Engineer: A proline in one of the target's loops sits in the middle of this site, with nanobody side chains gathered around it. The target is the protein component of ribonuclease P from Actinomycetota.

Target sequence: MLPARHRLRAAKDFTTTTRAGARRSRGCVVVSGYLPAGATGPARVGLAIGKPVGNSVKRHAVSRRIRGVMASLVTDLPDGSLWVVRGLPGAAESATLAEDLRSAVAAVRGAL

Starting nanobody, numbered sequentially along the chain: EVQLVESGGGLVQAGGSLRLSCVASGITIEDDALAWYRQPPGNERDWVATIYEDFRGYADSVKGRFTVSRDNAKNTLYLQMNSLEPEDTATYYCWDNDNEIWGQGTLVTVSS

Structure prediction before any mutation:
Amino acid sequence: MLPARHRLRAAKDFTTTTRAGARRSRGCVVVSGYLPAGATGPARVGLAIGKPVGNSVKRHAVSRRIRGVMASLVTDLPDGSLWVVRGLPGAAESATLAEDLRSAVAAVRGAL
Amino acid sequence: EVQLVESGGGLVQAGGSLRLSCVASGITIEDDALAWYRQPPGNERDWVATIYEDFRGYADSVKGRFTVSRDNAKNTLYLQMNSLEPEDTATYYCWDNDNEIWGQGTLVTVSS
């Protein structure tokens, strides 16, 4: 479960993170991360899981898996940082989704 | 005008091979996440393969038989289909995940 204080909500913040942030992919996940100058507060995470990932059941399952992994990582991410996790076609079928996500987050964090 | 155009479908006997092409116009696909889907008669559209950067992913039902690739100079996505089975009969669609565009589809029929 990803607590509300760690959720990215505004459409503008999603756009800023994906356009200005560092981006790394592993398997069927793409992670963007951005640390605005002078930012404070908890790290915030948003998900981009669209219809190509699958039907409603598959999208929900992928989202739940991603949120579970990110909940375990989010307190170690830099304060004020913004994160977007995007699922690619095939994410619902990936046996390595969690491992790929941890690896992509680590790679992006190293680039901040 | 932006479009994806699939070709290479047709009738083939079980055990045969086909190579599908998906030519993009009006956009450049070089850095995009691209995928193949298929829709068997009377069924939903199913994910087949994804290509993004160095990553290649496949549905379990086609793993080892199908290979996705691209030629950026020709702005073209490919699907090499070997050891075809009657269950591979479907309309095959290409998908550009970044531009959110489907192709028109190309029919593959595998006879026993």
């Amino acid at each position: 479960m990803l607590p509300a204080r760690h959720r990215l909500r505004a459409a503008k913040d999603f756009t800023t993170t994906t356009r200005a942030g560092a981006r790394r992919s592993r398997g069927c996940v793409v992670v963007s991360g951005y640390l605005p100058a002078g930012a404070t507060g908890p790290a915030r995470v948003g998900l981009a899981i669209g219809k190509p990932v699958g039907n409603s059941v598959k999208r929900h399952a992928v989202s739940r898996r991603i949120r579970g992994v990110m909940a375990s990582l989010v307190t170690d991410l830099p304060d004020g940082s913004l994160w977007v996790v995007r699922g690619l076609p095939g994410a619902a079928e990936s046996a390595t989704l969690a491992e790929d996500l941890r690896s992509a987050v680590a790679a992006v964090r190293g680039a901040l | 005008e932006v479009q994806l155009v699939e070709s290479g479908g047709g009738l083939v006997q079980a055990g045969g091979s086909l190579r599908l092409s998906c030519v993009a116009s009006g956009i450049t696909i070089e850095d995009d996440a691209l995928a193949w889907y298929r829709q068997p008669p009377g069924n939903e559209r199913d994910w087949v393969a994804t290509i993004y950067e160095d990553f290649r992913g496949y549905a379990d039902s086609v793993k080892g038989r199908f290979t996705v690739s691209r030629d950026n100079a020709k702005n073209t996505l490919y699907l090499q289909m070997n050891s075809l089975e009657p269950e591979d009969t479907a309309t095959y669609y290409c998908w550009d995940n970044d531009n959110e565009i489907w192709g028109q589809g190309t029919l593959v029929t595998v006879s026993s």

How do they meet?

Analyst: The structures and binding effects here all come from computation, and none is a laboratory measurement. That proline is the target's P89, touched by the binder's A35, Y37, W47, T50 and N97. The binder's Y37 and W95 lie against another target proline, P52. CDR2 covers the target's S25, G27, C28, V30 and L88, and D98 in CDR3 forms a salt bridge with the target's R86.

Engineer: Each trial mutates the current lead, initially this design, and is compared with it. What does D32N do in CDR1, where the aspartate has no stable contact with the target?

Analyst: It ranks worse, and the complex has no reliable predicted arrangement. The contacts don't explain why removing this charge matters.

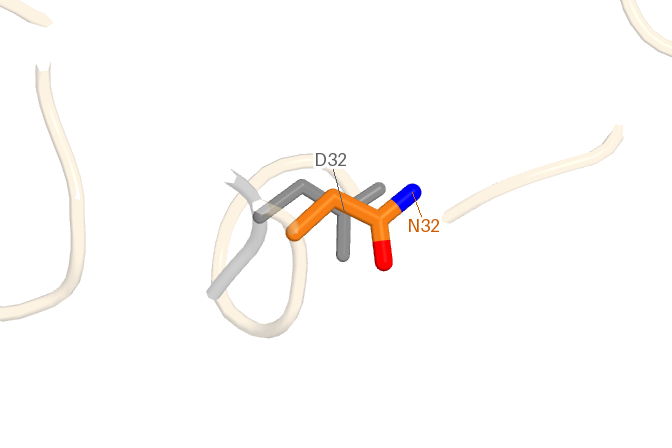
D32N, with no target residue near enough to draw; close-ups show the old side chain in gray, the new one in orange and target residues in blue. In every panel, a dashed line is a polar contact in that particular model; the text follows the consensus of the predictions, so the two can differ.

Engineer: T50 in CDR2 hydrogen-bonds to the backbone of the target's P89. What about T50D?

Analyst: That is predicted to be very harmful, leaving the binding mode uncertain. Proline's backbone offers only an acceptor, its carbonyl oxygen. Threonine can donate a hydrogen bond to it, whereas a charged aspartate cannot, which may account for the loss.

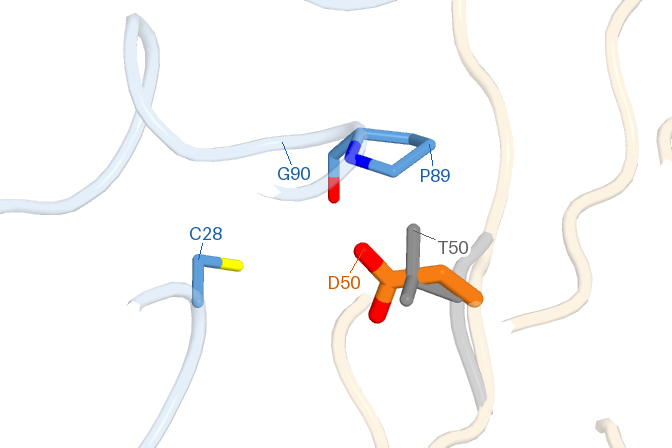
T50D overlaid on the earlier pose, with target residues C28, P89 and G90.

Engineer: Take A35I with E53P. A35 in CDR1 rests on the target's P89, and E53 in CDR2 hydrogen-bonds to its S25.

Analyst: The pair is expected to reduce affinity sharply, and no dependable pose emerges. Isoleucine might crowd P89, while proline gives up the hydrogen bond and constrains the loop. Either could be responsible.

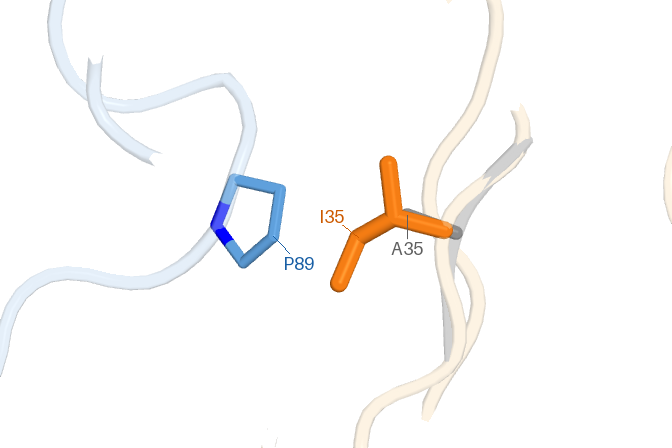
A35I overlaid on the earlier pose, beside the target's P89.

Engineer: How about A59L, at a CDR2 position with no lasting target contact?

Analyst: It ranks better, so the A59L design becomes the current lead. The leucine doesn't settle against the target either, leaving the gain unexplained by contacts.

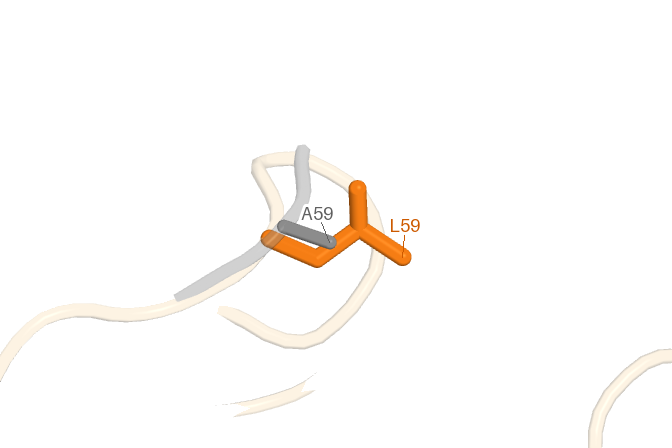
A59L, with no target residue close enough to show.

Engineer: Suppose T50S comes with Y52N. T50 bonds to the P89 backbone, and Y52 in CDR2 lies across the target's S25, V30 and L88.

Analyst: Together they are predicted to diminish binding greatly, with no clear placement on the target. Serine keeps a hydroxyl, but asparagine can hardly cover valine and leucine as a ring does. That makes Y52N a suspect, though this trial can't separate the two.

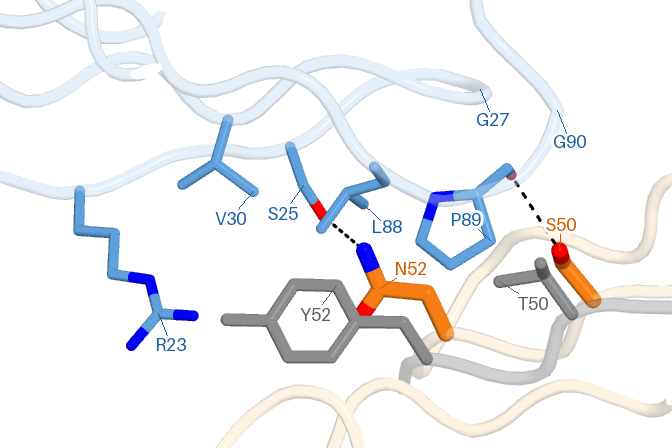
Y52N and T50S among the target's R23, S25, V30, L88 and P89.

Engineer: G57 in CDR2 makes no regular contact with the target. What happens with G57F?

Analyst: The design ranks worse. The new ring does reach the target's C28 and S94, and the binder's E53 gains a salt bridge with the target's R23. Added contacts evidently don't guarantee a better prediction, and these don't reveal the cost.

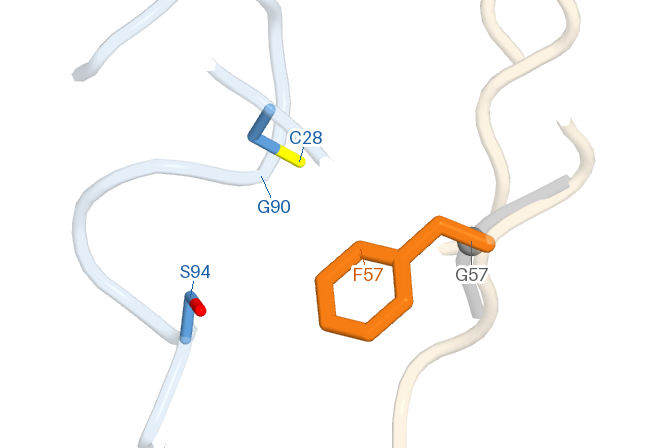
G57F near the target's C28, G90 and S94.

Engineer: And Y52S with N97Y? Y52 covers S25, V30 and L88, while N97 in CDR3 leans on P89.

Analyst: This combination ranks far worse and lacks a trustworthy pose. It strips a ring from a largely nonpolar patch and puts another beside P89, where room may be limited. Neither mutation can be blamed individually.

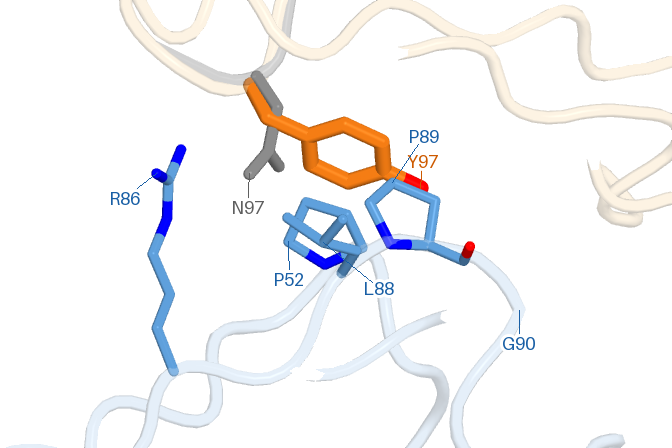
N97Y overlaid on the earlier pose, with the target's P52, R86, L88 and P89.

Engineer: Asparagine can donate hydrogen bonds. How does T50N fare at the contact with the P89 backbone?

Analyst: It is expected to reduce affinity severely, and the docking becomes uncertain. A donor alone seems insufficient. Threonine's compact shape probably places its hydroxyl where a longer amide can't fit well.

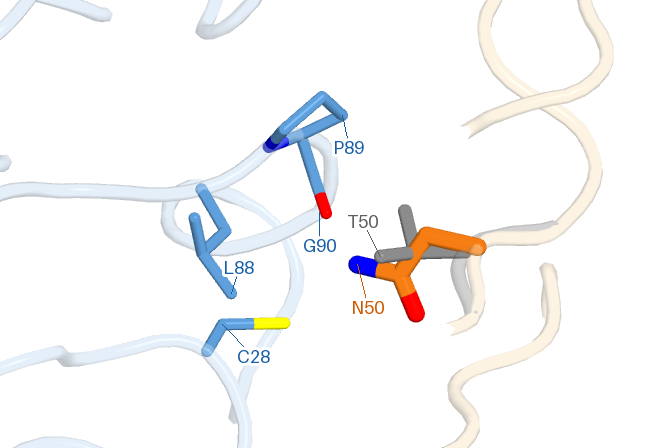
T50N overlaid on the earlier pose, beside the target's C28, L88, P89 and G90.

Engineer: Y52F removes just the hydroxyl from the ring lying on S25, V30 and L88. What follows?

Analyst: It is predicted to be harmful, though less so than the pairs that discard the ring. Phenylalanine touches the same target residues. The ring thus seems to supply the packing, while the hydroxyl adds something the contacts don't identify.

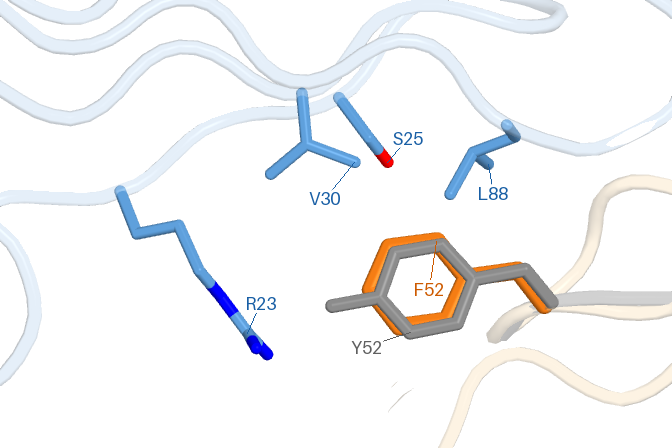
Y52F with the target's R23, S25, V30 and L88.

Engineer: What of N97L, changing only the asparagine that touches P89?

Analyst: That ranks far worse, with no well-defined complex. Leucine might seem a natural partner for proline, but the target's charged R86 is also close, so this spot may need a polar group.

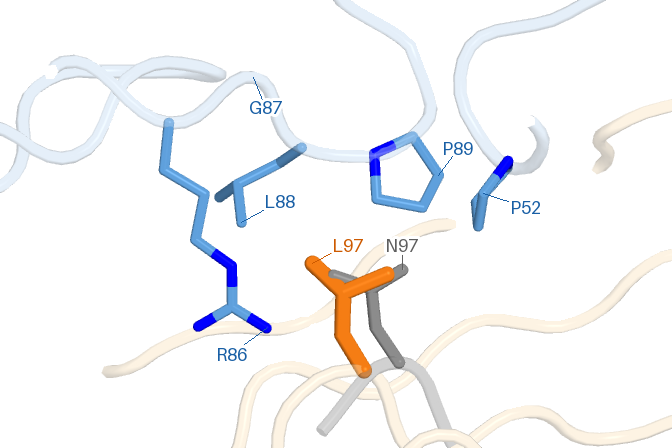
N97L near the target's P52, R86, L88 and P89.

Engineer: Consider T50I with Y52Q, replacing the hydrogen bond to P89 and the ring over S25, V30 and L88.

Analyst: A large drop in affinity is expected, and the nanobody finds no consistent position. Isoleucine is branched like threonine but has no hydroxyl, and glutamine has no aromatic face. Both losses could contribute.

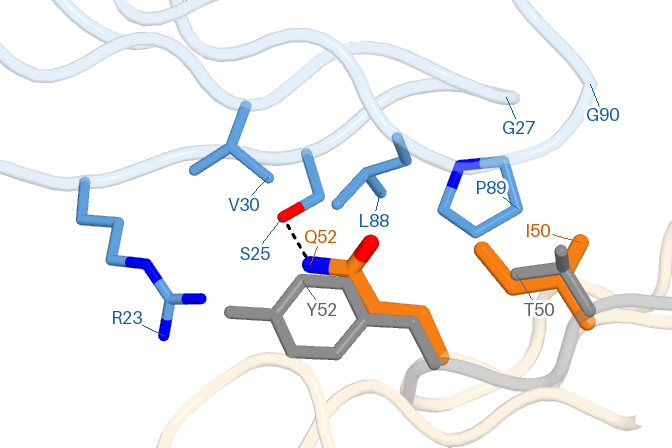
Y52Q and T50I with the target's S25, V30, L88, P89 and G90.

Engineer: A33 in CDR1 only grazes the target's L88. How does A33S do?

Analyst: It is predicted to diminish binding strongly, and the pose is unresolved. So light a contact hardly explains that. Perhaps a hydroxyl is poorly accommodated next to leucine, or it disturbs the binder's own fold.

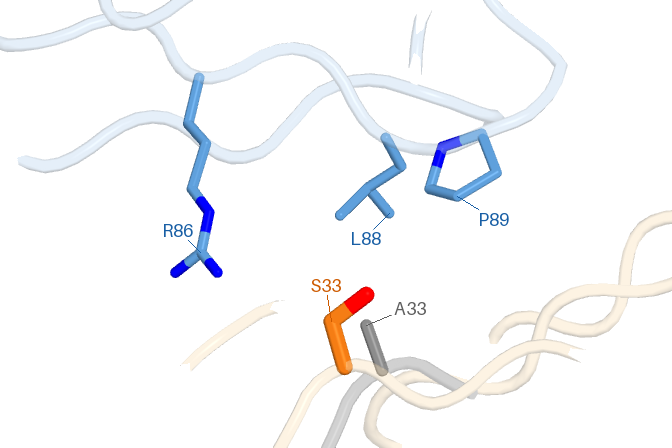
A33S beside the target's R86, L88 and P89.

Engineer: And A33W, at that same glancing contact with L88?

Analyst: Tryptophan also ranks far worse, without a convincing fit. With both a small polar residue and a large aromatic one faring badly, I infer a tight, nonpolar space suited to alanine's methyl group.

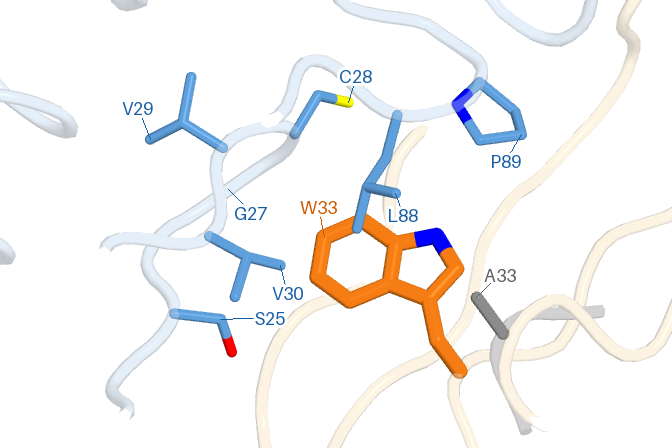
A33W among the target's S25, C28, V30, L88 and P89.

Engineer: F55 in CDR2 sits against the target's G27 and C28. What does F55Q bring?

Analyst: It is predicted to be very harmful. The glutamine touches the target's S25 and R26 instead. The binder's E53 gains a salt bridge with R23, and contact with the target's P52 passes from Y37 to N97. Those distant changes suggest that the flat ring, lying over an exposed glycine backbone, helps set the whole nanobody's orientation.

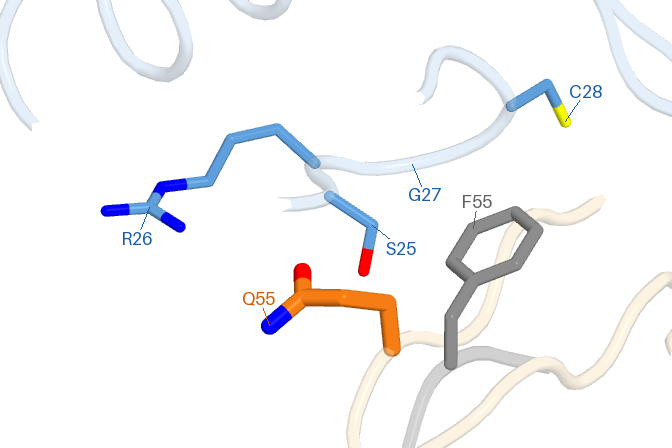
F55Q with the target's S25, R26, G27 and C28.

Engineer: T50Y and N97V both alter neighbors of P89, one bonded to its backbone and one resting against it. What is the result?

Analyst: They rank far worse, and no pose stands out as reliable. Tyrosine is probably too large for threonine's place, and valine removes a polar group near R86. Their separate effects are unknown.

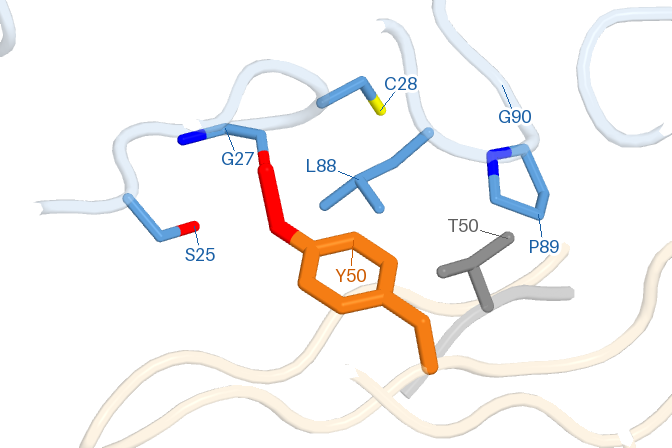
T50Y near the target's G27, C28, L88, P89 and G90.

Engineer: What about smaller residues, T50A with Y52S, at the P89 hydrogen bond and the patch of S25, V30 and L88?

Analyst: These are expected to reduce affinity greatly, again leaving the arrangement in doubt. Crowding is an unlikely cause here. More plausibly, the design misses the hydrogen bond, the ring's packing or both.

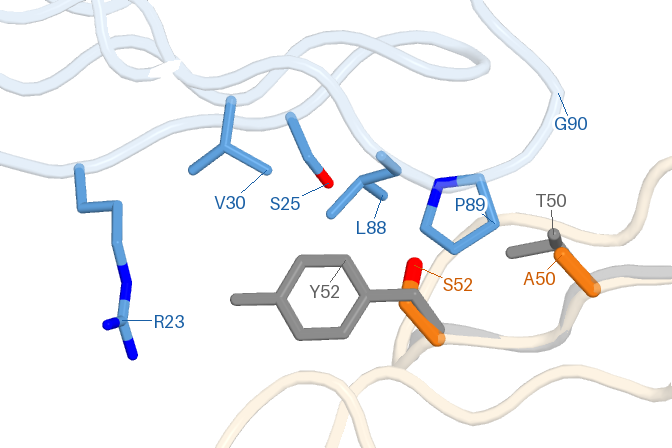
Y52S and T50A overlaid on the earlier pose, with the target's S25, V30, L88 and P89.

Engineer: How does G57F fare alongside N97D? G57 has no consistent target contact, and N97 touches P89.

Analyst: The pair is predicted to boost binding greatly and becomes the current lead. D97 stays against P89 and adds a salt bridge to the target's R86, next to the one from D98. F57 now lies on the target's G90 and E93 as well as C28 and S94. Aspartate keeps asparagine's shape while complementing arginine's charge, which may seat the binder so that the ring fits better. Since G57F alone ranks worse, N97D makes the difference when F57 is present. N97D has no trial of its own, so whether F57 helps remains open.

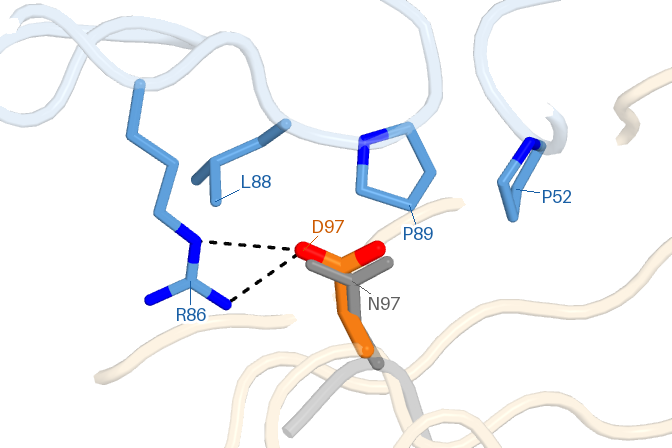
N97D with the target's P52, R86, L88 and P89.

Engineer: Which design is best overall?

Analyst: The one carrying G57F, A59L and N97D. It ranks far better than the start, and its interface is predicted with confidence, although E53's hydrogen bond to S25 no longer appears.

Final sequence: EVQLVESGGGLVQAGGSLRLSCVASGITIEDDALAWYRQPPGNERDWVATIYEDFRFYLDSVKGRFTVSRDNAKNTLYLQMNSLEPEDTATYYCWDDDNEIWGQGTLVTVSS

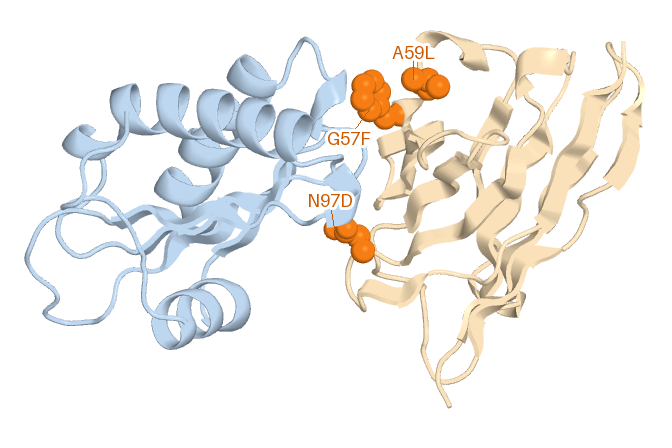
The final complex, with the target in pale blue, the binder in pale orange and side chains that differ from the start as orange spheres.

Engineer: So what does this target want from a binder?

Analyst: The predictions favor a close fit around the target's P89, with the binder's T50 hydrogen-bonding to its backbone, A35 and W47 against it, and a small A33 near L88. Aromatic residues cover the surroundings: Y37 and W95 on the target's P52, Y52 on S25, V30 and L88, and F55 on G27 and C28. Y37 also bonds to the P52 backbone, though it, W47 and W95 are never varied here. The target's R86 is best met by aspartates at binder positions 97 and 98. F57 has support only alongside D97, and L59 and D32 are favored for reasons the contacts don't show.

The predictions argue against replacing T50, enlarging A33, removing the ring at 52 or 55, dropping Y52's hydroxyl, or putting a hydrophobic residue at 97.